The target is an HTH tetR-type domain-containing protein from Erysipelotrichaceae.

Target sequence: MAGVKNNRRVQYTKQVIKQSFLKILEEKDISKVSVKEICELADVNRGTFYLHYQDSNDLFNQIEDELIASVMPILQIEGEGFIHVWLSKLIHLLNENRTVSRIILTDYQNSRLVKNVFAEVQNMAMRDFSKDFKENDPRILNFYFVFFVQGSIGTILEWLKDDAGVSEQELTDALTKVLERISILGLKHV

Starting minibinder: GSSPPPLSPEMKAARQELLSAAAEYQKIKQRLKDREDRRAAARAEGGDDDDDEDEEEDREDEREASRLLREIRRLFAELDRLRAEFARAAS

Predicted starting complex, target first:
């Protein structure tokens, strides 16, 4: 009975539950999703669900934790042009997880992912902005950072809703060009 | 001009623990994927994909992955508290 052992693998069970949950979230607000619905769609009993998750909110939080674990290594990338590398990898990650990403970015002010990403990148991004905009006042640099992050979130969210035929690479290049264009126009050397 | 202030020793330690937990989590997820890919390849060739050793390793890896996700959540909450404490002290 080869299928019996494979059907009880934890990885497979968690994947089916996650996929069923995300499918429901395409049509319903998370506050309206029940464990019963998830289990019915996944074809698992509630006991099996509760081995892994406390409820639908816990399931969403664990998916968000998985995204956080994927983002942290990206944000350690340094060197020339690191913002382009960050954007490229972050856009790809968010696109690979479109349903969760749309929910997170729609309510980004309450997202654990966004809050912790914001905190991790703030100092590094502001140093790069200080050079690019020739600005040393941390109060002003913080507003440049806020503009960049919120503009990027809004742009990526609209793209996830309707990409209009724009690829990941094209979106990454567009956001990078906005930063480089502003930097080029702001750099006037004597 | 001024540069951003450095992280406190406590914040640096928690951040390093978080980075380490995230890296280990990614290794485990990749290991789980690699075993599944091998099983999928065996099925495509008509072979037997039932392996008790793989099932045991998957269970151990899933337990450790779940532990690491809880640790990541705890460390982010700790960093949030430390950042809030630093901000209050600086005001």

Every structure and binding outcome here comes from computation, and none from measurement.

## Variant 1

L19I and L69V give a large predicted loss against the starting design, the first incumbent. In binder helix 1, Leu19 rests against the target's Met72 and Gln76, while isoleucine keeps only Gln76. In helix 2, Leu69 covers the target's Asp65 and Glu66, which valine hardly reaches. Leucine's reach probably matters at one or both positions.

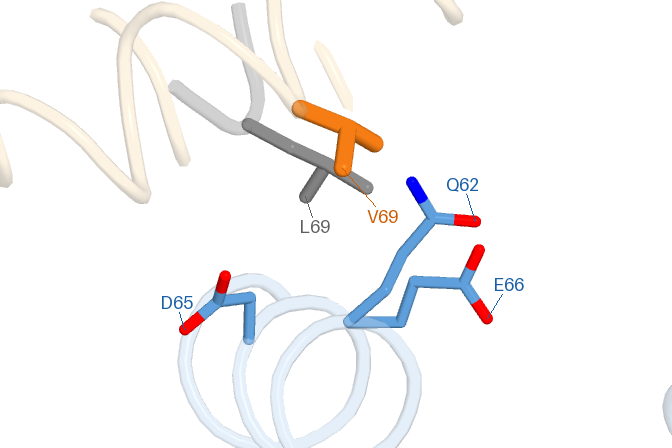
L69V beside target Gln62, Asp65 and Glu66, with the old side chain gray, the new one orange and target residues blue. Here and below, any dashes link polar atoms that lie close in one sampled model; a bond that most other predictions lack is treated as absent in the text.

## Variant 2

With R15Y and F76M, the design is expected to be a weaker binder. Arg15 in helix 1 forms a salt bridge with target Glu120 and a hydrogen bond to target Gln76. Tyrosine hydrogen-bonds to Glu120 and meets target Met72, but cannot pair charges. In helix 2, Met76 keeps phenylalanine's contacts with target Ile68 and Asn116 while losing Met72. Either edit could be responsible.

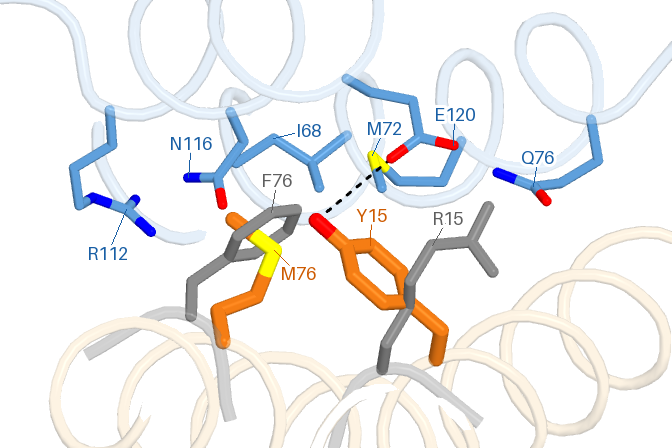
F76M and R15Y with target Ile68, Met72, Gln76, Asn116 and Glu120.

## Variant 3

R15Y and D58N are predicted to destabilize the complex substantially. This time binder Tyr15 only grazes target Ala119 and Glu120. Neutralizing Asp58 in binder helix 2 also removes its salt bridge to target Arg9, so charge pairing suffers at both ends of the interface.

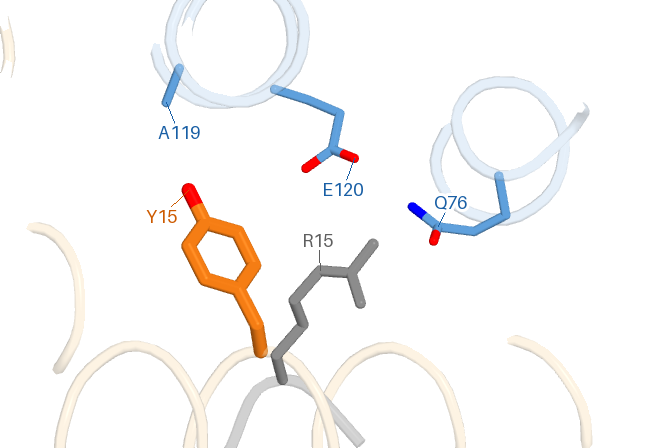
R15Y near target Gln76, Ala119 and Glu120.

## Variant 4

A large predicted loss follows R15Q, D49R and E55M. Binder Gln15 hydrogen-bonds to target Glu120, without the salt bridge or the bond to target Gln76. Arg49 in the binder's loop finds no lasting partner, and Met55 in helix 2 gives up glutamate's contact with target Arg9. These last two edits also make the binder more positive beside a basic target loop, which may add to the cost.

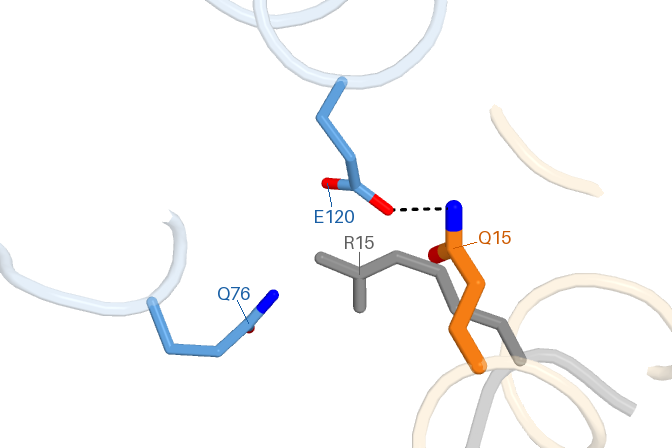
R15Q with target Gln76 and Glu120.

## Variant 5

Q26L, D49P and D58N leave predicted binding about level. In binder helix 1, Gln26 hydrogen-bonds to target Ser70 and the backbone of target Ala69; leucine instead lies against both and target Pro73. Binder Pro49 only brushes target Arg8, and Asn58 again forfeits the bridge to target Arg9. The effects may be small or may cancel.

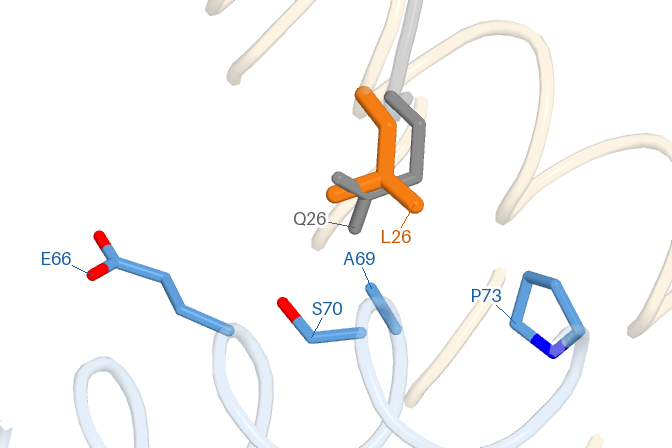
Q26L beside target Ala69, Ser70 and Pro73.

## Variant 6

P4F with E55Q makes no appreciable predicted difference. Near the binder's N terminus, Pro4 skims target Asn123, whereas phenylalanine settles on a hydrophobic patch including target Met126, Leu141 and Phe145. Binder Gln55 loses contact with target Arg9. The added hydrophobic packing brings no net benefit in this pairing.

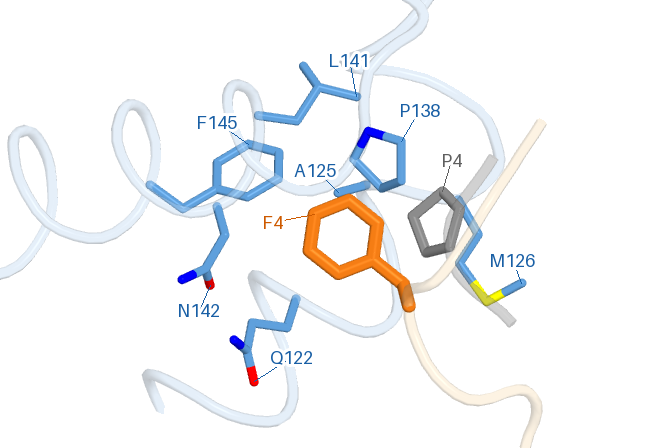
P4F with target Met126, Pro138, Leu141 and Phe145, the old binder overlaid on the new pose.

## Variant 7

P4L and R39Y are also predicted to be neutral, so the starting design remains the incumbent. Binder Leu4 sits more firmly against target Asn123. Replacing Arg39 in helix 1 removes a positive charge near target Arg9, but also the packing against it, perhaps an even trade.

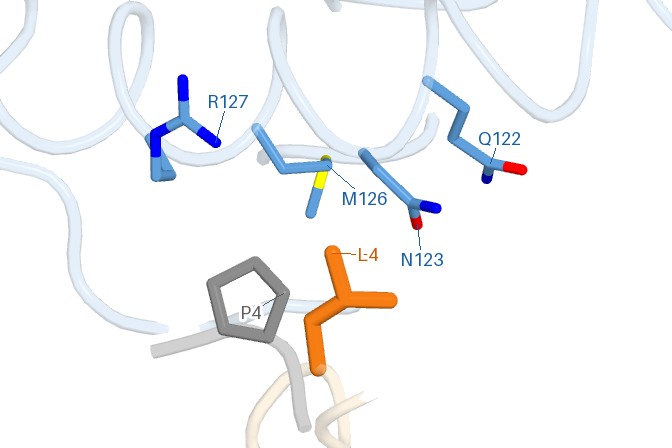
P4L near target Gln122, Asn123 and Met126.

## Variant 8

P6R, M11R and A77N yield a predicted gain, and the variant becomes the incumbent. None of the replaced residues has a steady target partner. Asn77 in helix 2 now hydrogen-bonds to target Arg112, while binder Arg11 makes only glancing contact and Arg6 stays free. Nearby, binder Phe76 adds packing with target Leu113, and binder Asp80 exchanges its bridge to target Lys115 for contacts with target Arg112 and Asn116. This local rearrangement may explain the gain, though no edit is isolated.

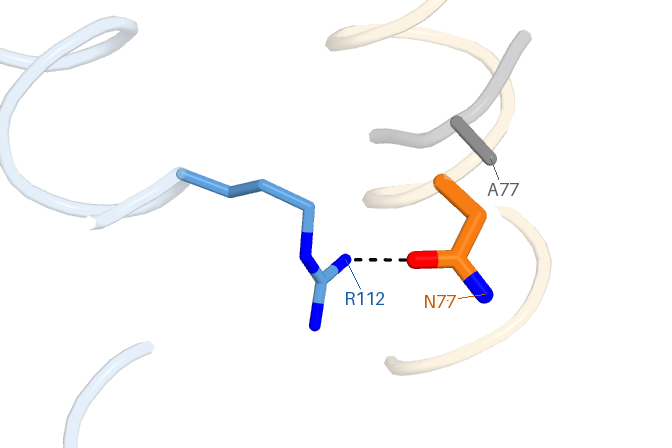
A77N with target Arg112.

## Variant 9

The variant carrying E36Q, L69F and R73Y is expected to be a much weaker binder. It cannot be placed reliably on the target, so its contacts are unknown. In the incumbent, Arg73 in helix 2 forms salt bridges with the target's Asp58 and Asp65, Leu69 lies over target Asp65 and Glu66, and Glu36 grazes target Gln11. Bulky, uncharged rings plausibly suit that acidic patch poorly.

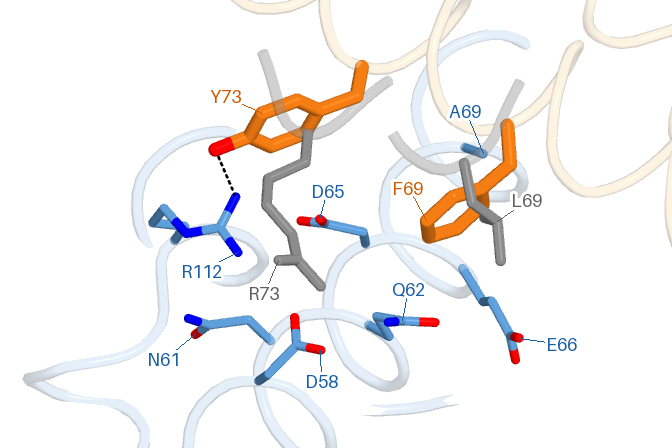
R73Y and L69F with target Asp58, Asp65 and Glu66.

## Variant 10

R43E, E62P and L79M bring a large predicted loss, again without a dependable binding geometry. Of the replaced binder residues, only Glu62 is well engaged, meeting target Gln11 and bridging to target Lys14. Proline removes that charge and probably disrupts helix 2, making it the likeliest cause.

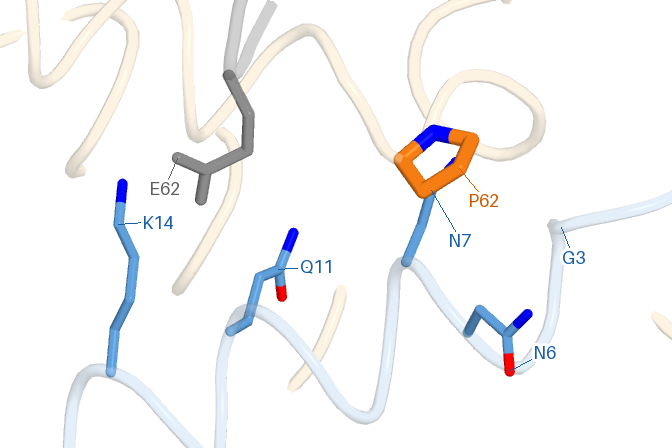
E62P near target Gln11 and Lys14, the variant overlaid on the earlier design's pose.

## Variant 11

Together, L7M, E55Q and R73S are predicted to destabilize the complex. Binder Met7 loses a marginal contact, and Gln55 drops the incumbent's salt bridge to target Arg8. Binder Ser73 offers a hydrogen bond to target Asp65 in place of arginine's salt bridges. Since E55Q is tolerated in variant 6, suspicion falls on R73S, although the background differs.

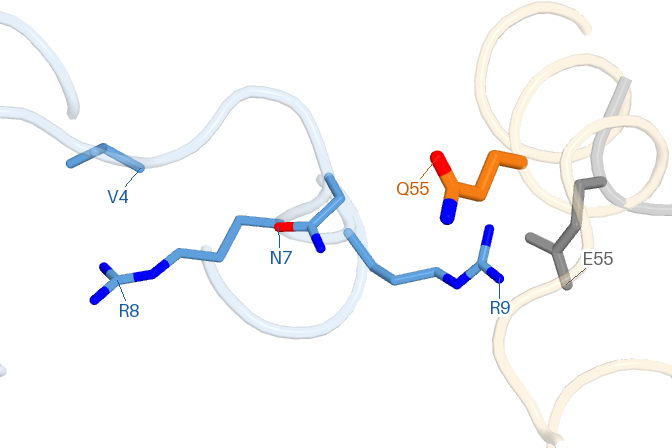
E55Q beside target Asn7, Arg8 and Arg9.

## Variant 12

R59N and R83H are predicted to stabilize the complex, and both are carried forward. In helix 2, Arg59 leans on target Asn7, whereas asparagine hydrogen-bonds to the backbone of target Arg8 and Val10. Binder His83 packs less than arginine but relieves a like-charge approach to target Lys115. Binder Glu36 and Arg39 also engage target Tyr12, while Asn77 loses its bond to target Arg112. A better hold on the loop and less repulsion may both contribute.

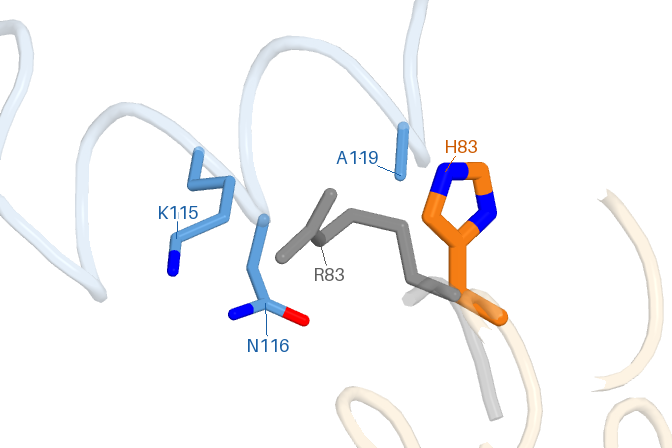
R83H with target Lys115, Asn116 and Ala119.

## Variant 13

R39Q, D51G and D52Y produce a predicted loss against the new incumbent. Binder Gln39 hydrogen-bonds to target Arg9 but abandons target Tyr12. In helix 2, Gly51 loses the backbone bond to Arg9, and Tyr52, like the aspartate before it, has no steady partner. Binder Asp54 and Glu55 release Arg9 too, suggesting a general loosening of this acidic stretch.

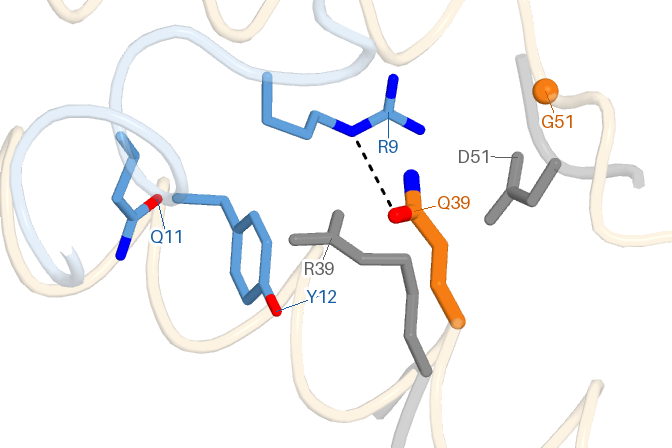
R39Q and D51G with target Arg9, Gln11 and Tyr12.

## Variant 14

A weaker binder is expected from D54E, D58N and R63P. Binder Asp54 and Asp58 both form salt bridges with target Arg9, and neither replacement does, even though Glu54 keeps the charge. The binder shifts and its Glu36 leaves target Tyr12. Pro63 may strain helix 2, so the lost bridges need not be the whole cause.

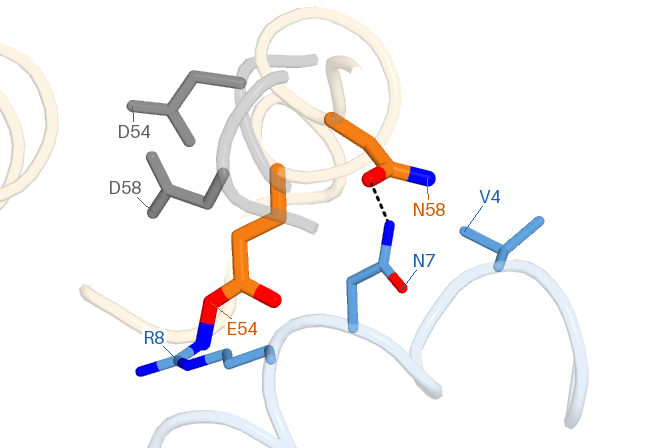
D58N and D54E near target Val4, Asn7 and Arg8, the old binder overlaid on the new pose.

## Variant 15

Q26L and D80G give a predicted gain and pass into the incumbent. Binder Leu26 exchanges glutamine's hydrogen bonds for light contact with target Ala69, Ser70 and Pro73, and position 80 is marginal before and after. These contacts do not explain the gain. It may be indirect: binder Phe76 adds packing with target Met72 and a backbone hydrogen bond to target Asn116, and binder His83 bonds to target Glu120.

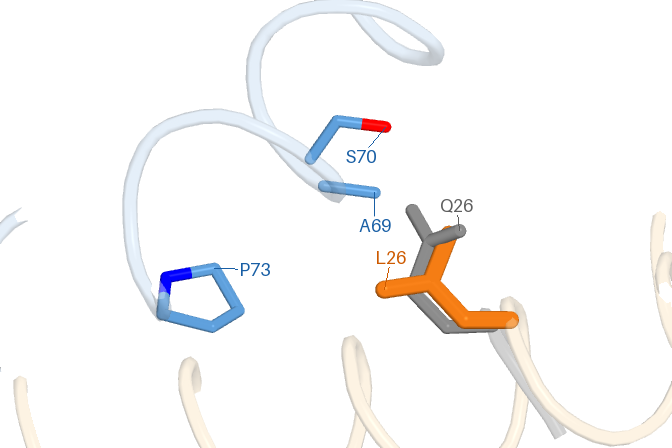
Q26L with target Ala69, Ser70 and Pro73.

## Variant 16

A23E with D58N is predicted to destabilize the complex. Glu23 in helix 1 just reaches target Pro73. Binder Asn58 loses aspartate's hold on target Arg9 and Gln11, and binder Glu36 and Arg39 detach from target Tyr12. New contacts between binder Tyr25 and target Glu66 apparently do not compensate.

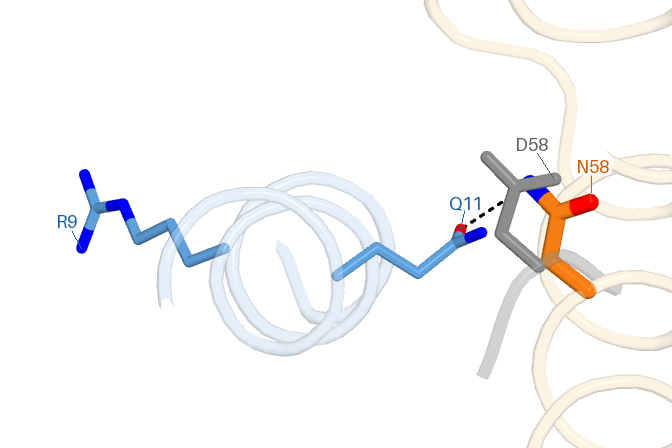
D58N beside target Arg9 and Gln11.

## Variant 17

Predicted binding hardly moves with P5R and I28T, and the incumbent stays. Neither binder position, in the N-terminal loop and helix 1 respectively, holds a steady target contact before or after, which fits the outcome.

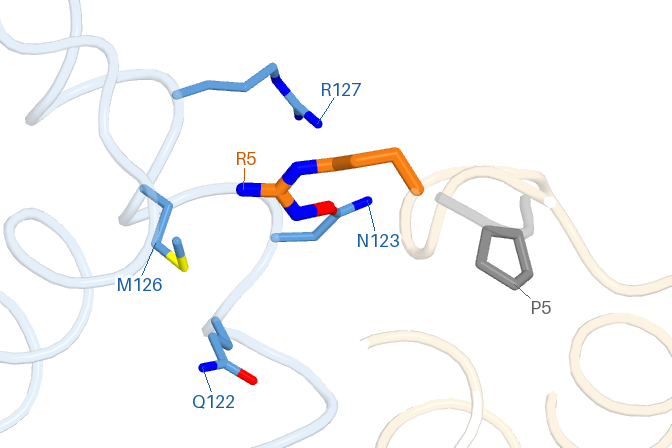
P5R with target Gln122, Asn123, Met126 and Arg127, the old binder overlaid on the new pose.

## Variant 18

A22S, I72V and R88A amount to a predicted tie and are not kept. Ser22 in helix 1 sits against target Ala69 as alanine does. Val72 in helix 2 meets target Ile68 and Ala69 more closely than isoleucine, and binder position 88 stays unengaged. These modest changes appear to be tolerated.

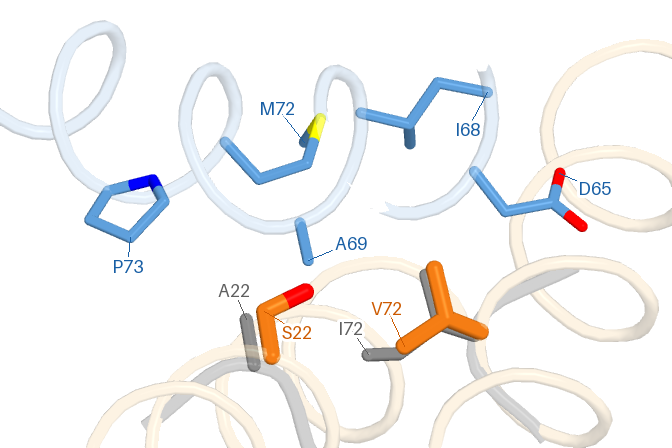
I72V and A22S near target Ile68, Ala69 and Met72.

## The final design

Variant 15 is the best overall and is expected to be a much stronger binder than the start. It carries P6R, M11R, Q26L, R59N, A77N, D80G and R83H.

Final sequence: GSSPPRLSPERKAARQELLSAAAEYLKIKQRLKDREDRRAAARAEGGDDDDDEDEEEDNEDEREASRLLREIRRLFNELGRLHAEFARAAS

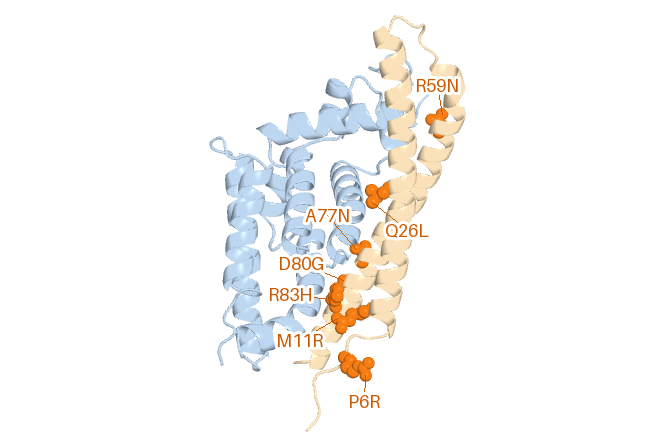
The whole final complex, target pale blue and binder pale orange, with side chains that differ from the start as orange spheres.

## What the predictions favor

At the centre, the predictions favor hydrophobic side chains that fit closely: binder Leu18 and Leu19 on target Met72, binder Phe76 among target Ile68, Met72 and Leu113, and binder Leu69 over target Asp65 and Glu66. Around these they favor complementary charge, with binder Arg15 facing target Glu120 and binder Arg73 facing target Asp58 and Asp65.

The target's basic N-terminal region appears to prefer acidic and polar partners. Binder Asp54 and Asp58 pair with its Arg9, and binder Glu62 with its Lys14. Binder Asn59 holds its backbone, while binder Glu36 and Arg39 engage its Tyr12. Leu26, Asn77, Gly80 and His83 in the binder accompany predicted gains, but every edit is tested in company, so individual roles remain inferences.

The predictions argue against replacing binder Arg15 or Arg73, resizing Leu69, putting proline within helix 2, or removing the acids that pair with target Arg9, although D58N is tolerated once alongside Q26L and D49P. Extra hydrophobic contact from binder position 4 shows no predicted benefit in the combinations tried.